# Tuning a nanobody against the cyclic AMP receptor protein

The cyclic AMP receptor protein is a transcription regulator of Gammaproteobacteria, and the sequence used here may represent just one of its domains.

Target sequence: MTLPGRIAQTLLNLAKQPDAMTHPDGMQIKITRQEIGQIVGCSRETVGRILKMLEDQNLISAHGKTIVVYGTR

The binder was a 126-residue nanobody, numbered sequentially along its chain.

Starting design: EVQLVESGGGLVQAGDSLRLSCTASGRTLSTYDVAWFRQAPGKEREFVSVIIPGIGYTDYADSVRGRFSISADSAKNTVYLQMNSLKPEDTAVYYCAVGRKLPFGARKSPSGYDHWGQGTQVTVSS

Computed backbone of the complex, before any changes:
């Protein structure tokens, strides 16, 4: 799986955790770009670019450390 | 308008491998979510695998995880399903399908997909 694919899978996994918050469009999680980069093995800047790609694909909404993962509810 | 053609089906024995192809015309597959579904006689279409070629995300039904592999070749506008360690339970017509920008939960349902191939028969004998 590519790096963007691994980040997408990571966010989906976090959205399934018991501490994820419900949201009208899916599940909301709190995680920083730096934390995502530590999980998948890339820079914070690379995570930022990939989060924008995922937003463009209608998979997530990202504002600061707040990420809504669509279609997970 | 996109048109999809599956190929690579056939009759094989349990334990064998097959590679299915789904070739698109009219539009590039990189703009779609591309999935494989299968339908055995008397059953509903069931999700097999999906790829989002634009980001390289892949997923699999639990029944095929570790045995099947989905990939894309953008130069050939083709998505492949490599099927290893085939079992009689894998016998079905395999369909490729495309949808656009589906949320995560919608990718495993046939209703999320607007264009379908004709299907290719895979038969696995014991």
């Amino acid at each position: 799986m590519t790096l963007p694919g691994r980040i997408a899978q990571t966010l989906l996994n976090l959205a399934k955790q018991p501490d994820a918050m419900t949201h009208p469009d899916g599940m909301q999680i709190k995680i920083t770009r730096q934390e995502i980069g530590q999980i998948v093995g890339c820079s914070r800047e690379t995570v930022g670019r990939i989060l924008k790609m995922l937003e463009d694909q209608n998979l997530i909404s990202a504002h600061g450390k707040t990420i809504v993962v669509y279609g997970t509810r | 308008e996109v048109q999809l053609v599956e190929s690579g089906g056939g009759l094989v024995q349990a334990g064998d491998s097959l590679r299915l192809s789904c070739t698109a015309s009219g539009r590039t597959l990189s703009t779609y979510d591309v999935a494989w579904f299968r339908q055995a006689p008397g059953k509903e279409r069931e999700f097999v695998s999906v790829i989002i070629p634009g980001i390289g995300y892949t997923d699999y039904a639990d029944s095929v995880r570790g045995r099947f592999s989905i990939s894309a070749d953008s130069a050939k506008n083709t998505v492949y399903l490599q099927m290893n360690s085939l079992k009689p339970e894998d016998t079905a017509v395999y369909y490729c399908a495309v949808g656009r920008k589906l949320p995560f939960g919608a990718r495993k349902s046939p209703s999320g997909y607007d264009h379908w191939g004709q299907g290719t028969q895979v038969t696995v004998s014991s």

The site on the target spanned helical residues (including P4, G5, A8, Q9, L12, L54, D56 and Q57), strand residues such as V69 and Y70, and loop residues such as T2, N58, L59 and G71.

In the starting binder's CDR2, I52 lay against target L59 and Y57 against Q9, while I55 touched P4 and L54 and hydrogen-bonded through its backbone to T2 and G5. In CDR3, K101 met target D56, Q57 and N58, P103 rested on Y70, F104 sat among A8, L12, L59 and V69, and G105 shared a backbone hydrogen bond with G71.

All structures and changes in binding described here were computed, not measured. Each trial made one or more swaps in the binder and was compared with the best design so far.

## Trial 1: F104V

With F104V, the nanobody was predicted to bind more weakly. The CDR3 phenylalanine had packed against target A8, L12, L59 and V69, whereas the variant could not be placed reliably. Valine is also hydrophobic, but was probably too short to span this patch.

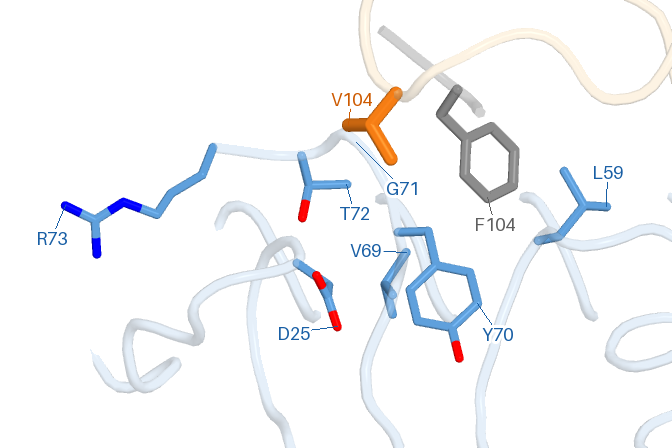
F104V laid onto the earlier pose near target L59, V69 and Y70, with the old side chain gray, the new one orange and target residues blue. Dashes in these pictures mark polar contacts in a single prediction; the text goes by what most predictions agree on, which may be fewer bonds.

## Trial 2: Y57V

Y57V weakened predicted binding. The CDR2 tyrosine had rested against target Q9, and no dependable pose emerged with valine. A flat ring can lie along a glutamine side chain, offering a surface that a small, branched residue may be unable to match.

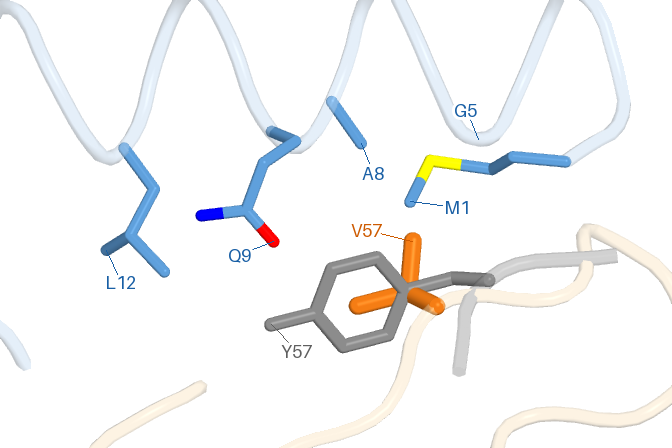
Y57V beside target G5, A8, Q9 and L12.

## Trial 3: F104L

The F104L variant was predicted to bind more weakly. Leucine comes closer to phenylalanine in size, yet the ring's contacts with target A8, L12, L59 and V69 again gave way to an uncertain pose. This suggested that the patch needed the ring's breadth as well as its hydrophobicity.

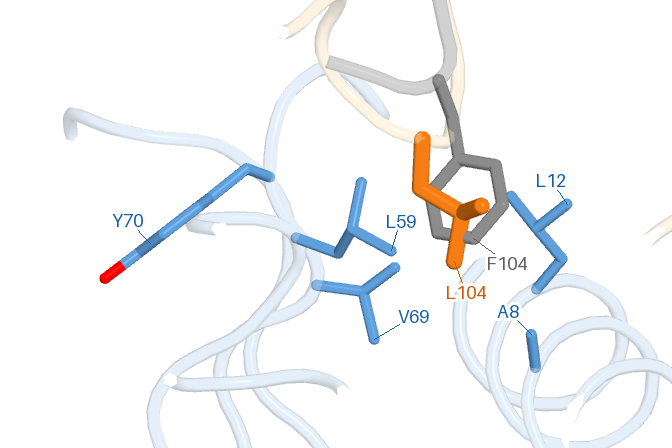
F104L with target A8, L12, L59 and V69.

## Trial 4: G54K+Y57F

G54K+Y57F was predicted to bind more tightly and became the best design so far. In CDR2, G54 had only grazed target M53, while K54 reached out to pack against target Q57. F57 kept the tyrosine's contact with Q9 without its hydroxyl. The added reach, the less polar ring or both could have helped; this trial did not separate them.

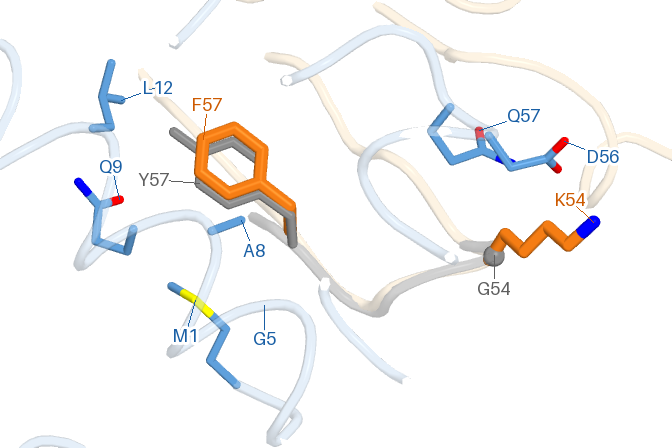
G54K+Y57F with target A8, Q9, D56 and Q57.

## Trial 5: D33Y+K54Q

Predicted binding weakened with D33Y+K54Q. D33 in CDR1 had lightly touched target Q57 and K54 had packed against it, but the variant's placement was unclear. Tyrosine might have crowded this spot, or glutamine might have been a poor substitute for the longer, charged lysine. Neither swap could be blamed alone.

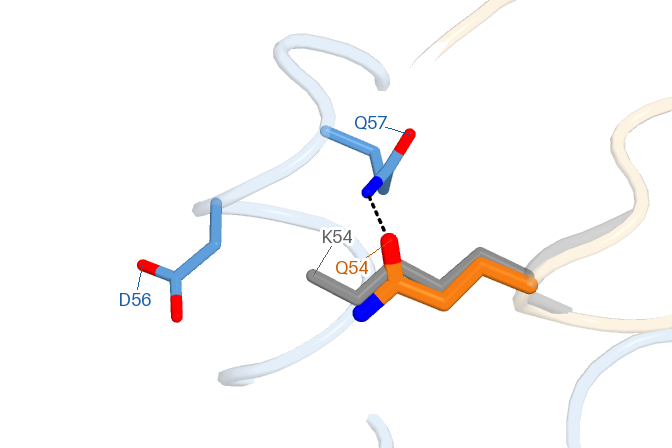
The K54Q swap near target D56 and Q57.

## Trial 6: F57R

F57R was predicted to bind much more weakly. Phenylalanine had lain against target Q9, and arginine left the complex without a convincing pose. A flexible, charged side chain was probably a poor replacement for a rigid, nonpolar face on this helix.

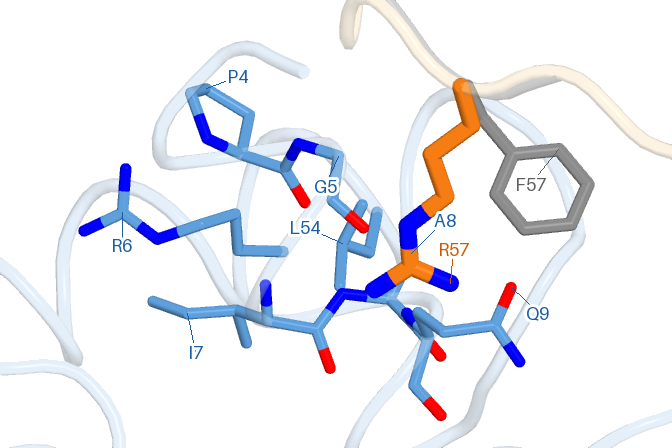
F57R laid onto the earlier pose beside target G5, A8 and Q9.

## Trial 7: K101Y

K101Y caused a large drop in predicted binding. This CDR3 lysine had hydrogen-bonded to the backbone of target D56, packed against Q57 and bonded to N58 through its own backbone. No reliable pose was found for tyrosine, whose stiff ring presumably could not imitate a slender chain delivering an amino group to a backbone oxygen.

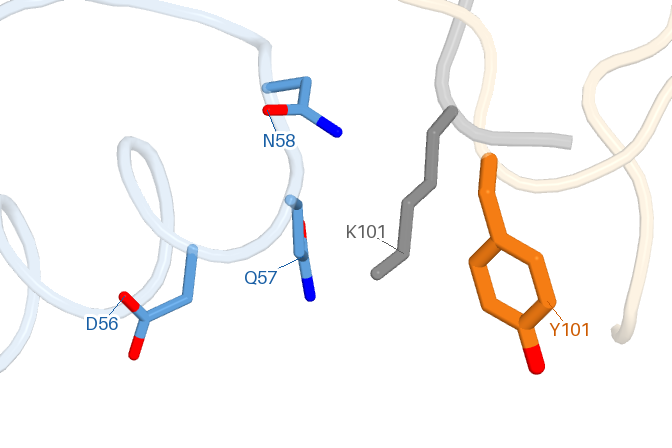
K101Y with target D56, Q57 and N58.

## Trial 8: F57V

With F57V, the design was predicted to bind far more weakly. The ring that had covered target Q9 was gone, and the pose became uncertain. As in trial 2, valine seemed too small, implying that nonpolar character alone was insufficient here.

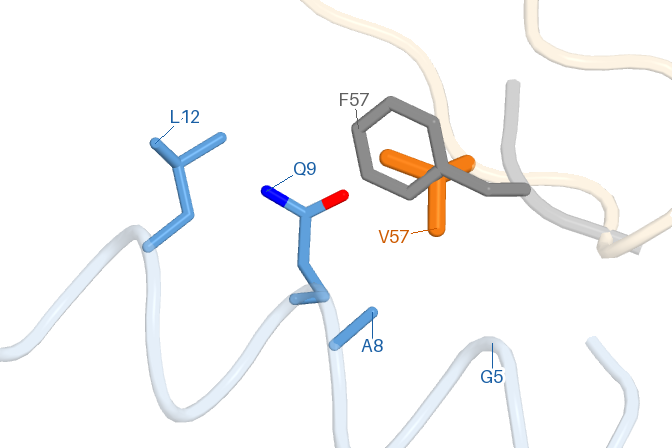
F57V near target G5, A8, Q9 and L12.

## Trial 9: R107L

R107L was predicted to bind much more tightly, and it was carried forward alongside G54K+Y57F. The CDR3 arginine had only brushed target Q57 and L59, and leucine made no lasting target contact. Elsewhere, binder G105 gained a backbone-to-backbone hydrogen bond with target Y70.

The benefit therefore appeared indirect. Leucine may have helped the loop settle against the target, or spared it the cost of holding a charge near hydrophobic L59.

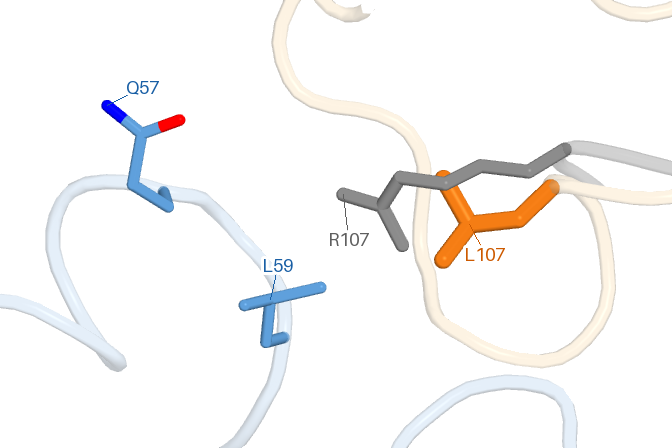
R107L with target Q57 and L59.

## Trial 10: S109R

S109R left predicted binding about the same and was not kept. Neither serine nor arginine held a steady contact with the target. This CDR3 position probably faced solvent, where extra length and charge made little difference.

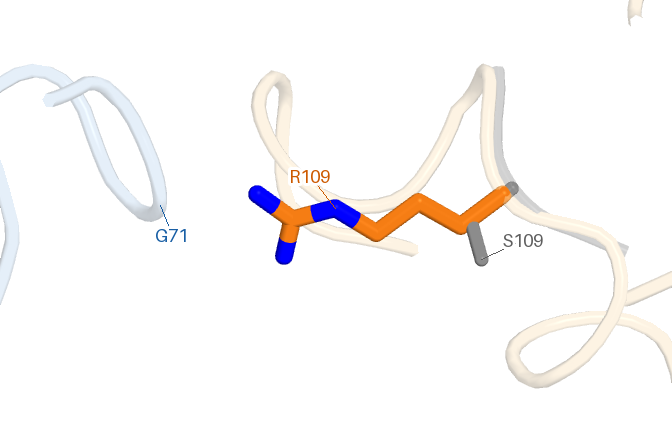
S109R with target G71.

## Trial 11: F57Q

The F57Q variant was predicted to bind much more weakly. In the best design so far, F57 packed against target A8 as well as Q9; with glutamine, no trustworthy pose was obtained. An amide could in principle hydrogen-bond to Q9, but apparently did not make up for the ring's nonpolar surface.

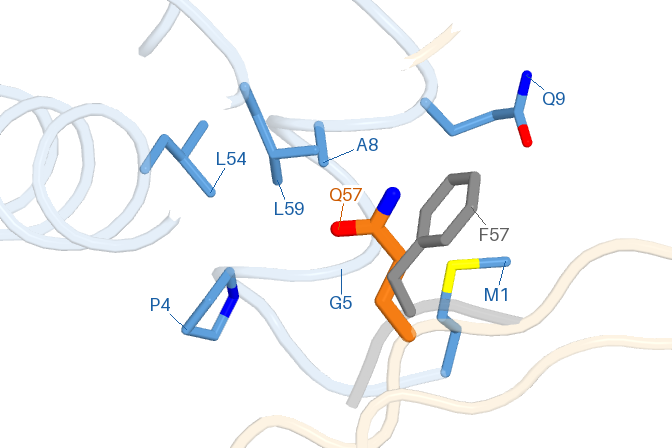
F57Q laid onto the earlier pose near target G5, A8 and Q9.

## Trial 12: G105S

G105S made predicted binding weaker. The CDR3 glycine had shared a backbone hydrogen bond with target Y70, whereas serine bonded to the backbone of G71 and packed against that residue. Even a small side chain may have nudged the loop out of its preferred alignment, so the added contact brought no net gain.

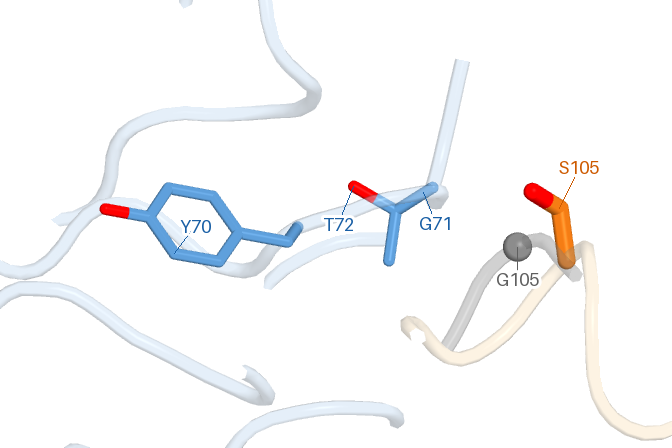
G105S beside target Y70, G71 and T72.

## Trial 13: I55T+P103V

Together, I55T+P103V were predicted to weaken binding. In CDR2, T55 preserved isoleucine's backbone hydrogen bonds to target T2 and G5 and its packing on L54. In CDR3, V103 kept proline's contact with target Y70 and added G71.

Other residues shifted too: binder F57 gained target L12, but F104 lost A8 and G105 lost its bond to Y70. Removing proline may have loosened CDR3, or threonine may have been too polar beside L54; their effects were not separated.

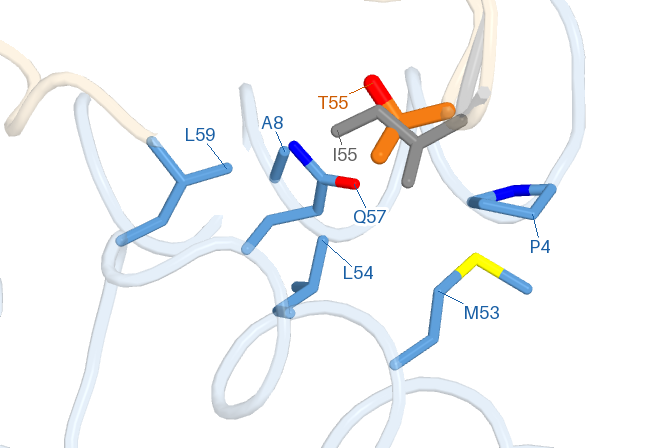
The I55T swap among target P4, A8, L54 and L59.

## Trial 14: F57K

F57K was predicted to bind far more weakly. Phenylalanine's packing on target A8 and Q9 gave way to a pose too uncertain to interpret. Like arginine, lysine offered length and charge where the helix seemed to favor a broad, nonpolar face.

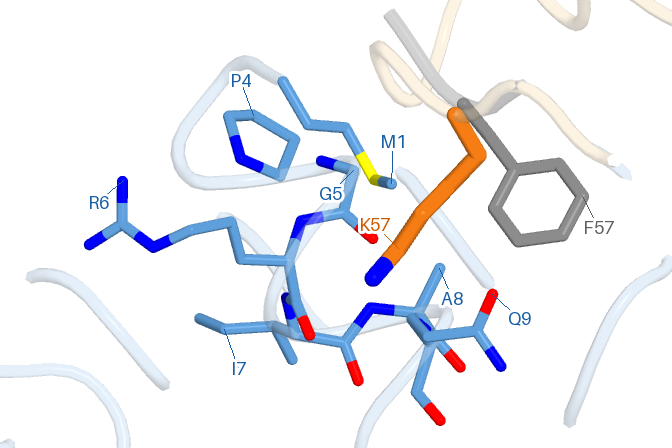
F57K laid onto the earlier pose beside target G5, A8 and Q9.

## Trial 15: L102V

Predicted binding fell sharply with L102V. Both leucine and valine only skimmed target Q57, N58 and L59, so the contacts did not explain the loss. One possibility is that leucine supported the shape of CDR3, which valine, shorter and branched next to the backbone, disturbed.

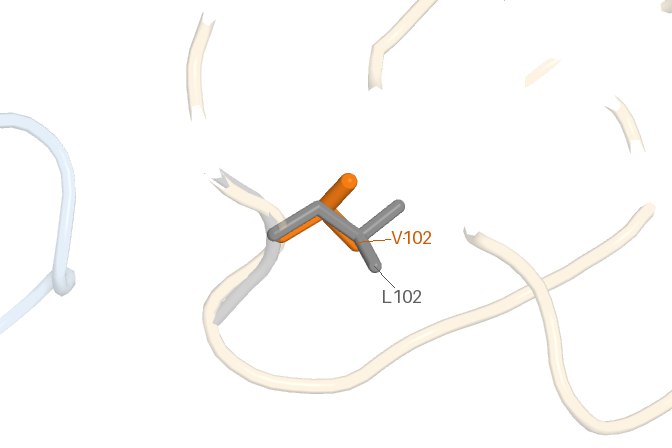
L102V, with no target residue close enough to be drawn.

## Trial 16: K108Y

With K108Y, the nanobody was predicted to bind more tightly, and the swap joined the best design so far. The CDR3 lysine had made no steady target contact, while tyrosine packed against target L12. Its ring plausibly extended the cover over the hydrophobic patch that binder F104 already occupied.

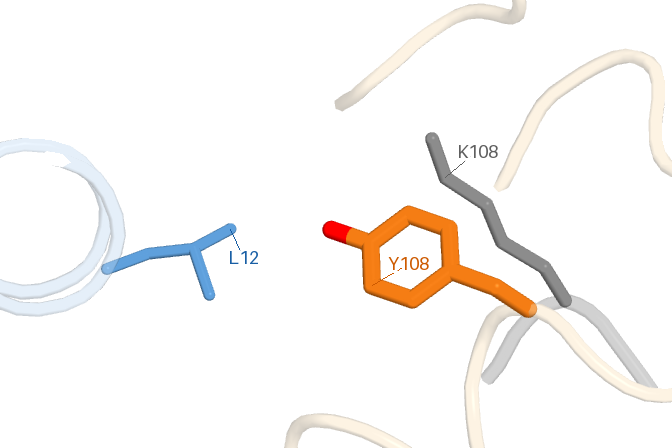
K108Y with target L12.

## Trial 17: F57Y

F57Y, which restored the starting residue, was predicted to bind more weakly. Both rings packed against target A8 and Q9, so the hydroxyl may have carried a cost, perhaps by losing water without finding a partner. This suggested that Y57F had contributed in trial 4, although G54K's own effect remained unknown.

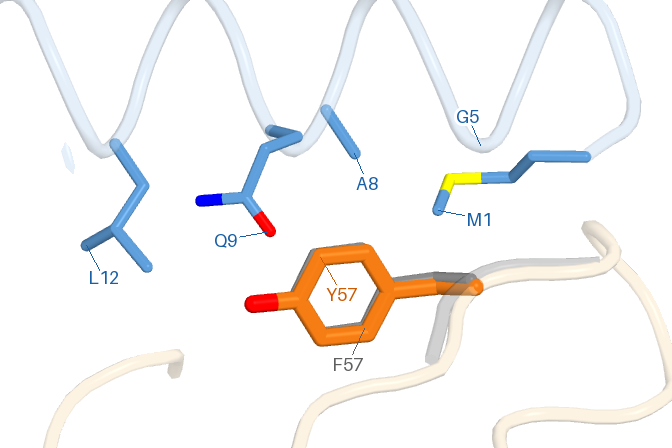
F57Y beside target G5, A8, Q9 and L12.

## Trial 18: D59T

The D59T swap weakened predicted binding. The CDR2 aspartate had lightly touched target Q9 and L12, and threonine retained only the glancing contact with Q9. Such faint contacts explained little, though the lost negative charge may have mattered to the neighboring loops.

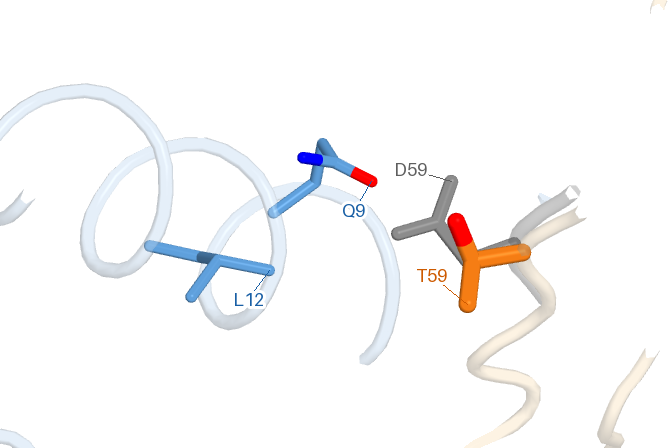
D59T near target Q9 and L12.

## Trial 19: F104N

F104N was predicted to bind much more weakly. Phenylalanine had packed against target A8, L12, L59 and V69, and its backbone had hydrogen-bonded to that of Y70. The asparagine variant could not be positioned with confidence. Being both smaller and polar, it probably suited this hydrophobic patch poorly.

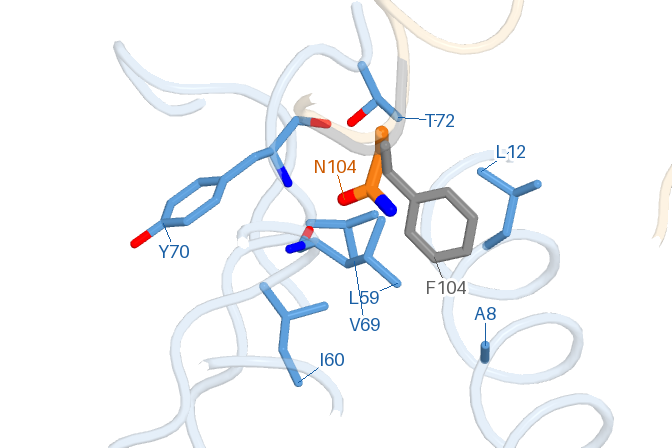
F104N laid onto the earlier pose among target A8, L12, L59 and V69.

## The resulting design

The best design overall came from trial 16 and carried G54K+Y57F+R107L+K108Y. It was predicted to bind much more tightly than the starting nanobody, with a confidently modelled interface.

Final design: EVQLVESGGGLVQAGDSLRLSCTASGRTLSTYDVAWFRQAPGKEREFVSVIIPKIGFTDYADSVRGRFSISADSAKNTVYLQMNSLKPEDTAVYYCAVGRKLPFGALYSPSGYDHWGQGTQVTVSS

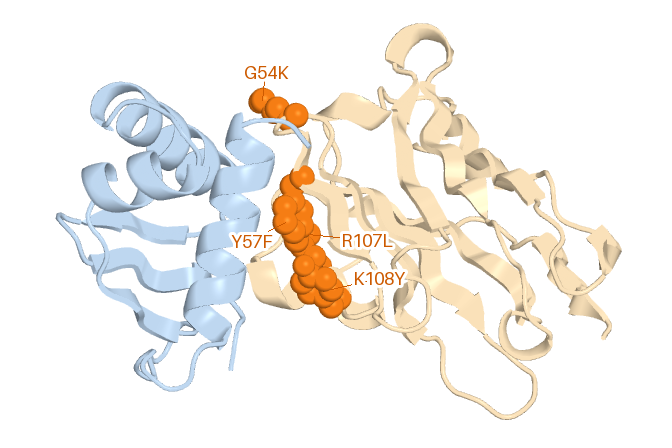
The whole final complex, with the target pale blue, the binder pale orange and side chains that differ from the start as orange spheres.

## What this target wants from a binder

The predictions favored aromatic rings on the target's hydrophobic face: binder F104 over A8, L12, L59 and V69, F57 against A8 and Q9, and Y108 on L12. Phenylalanine outperformed every alternative tried at 57 and 104. Around these rings, binder I52, I55 and P103 supplied nonpolar packing on target L59, L54 and Y70, respectively.

The modelled polar contacts relied heavily on backbone atoms. Binder I55 bonded to target T2 and G5, F104 and G105 bonded to Y70, and K101 engaged D56 and N58. Lysine was favored over tyrosine at 101, and glycine over serine at 105.

Residues with little direct contact mattered too: the predictions preferred leucine at binder positions 102 and 107 and aspartate at 59, while 109 tolerated arginine. They argued against smaller or polar replacements for F104, against charge, polarity or lost bulk at 57, and against seemingly mild changes that might unsettle CDR3.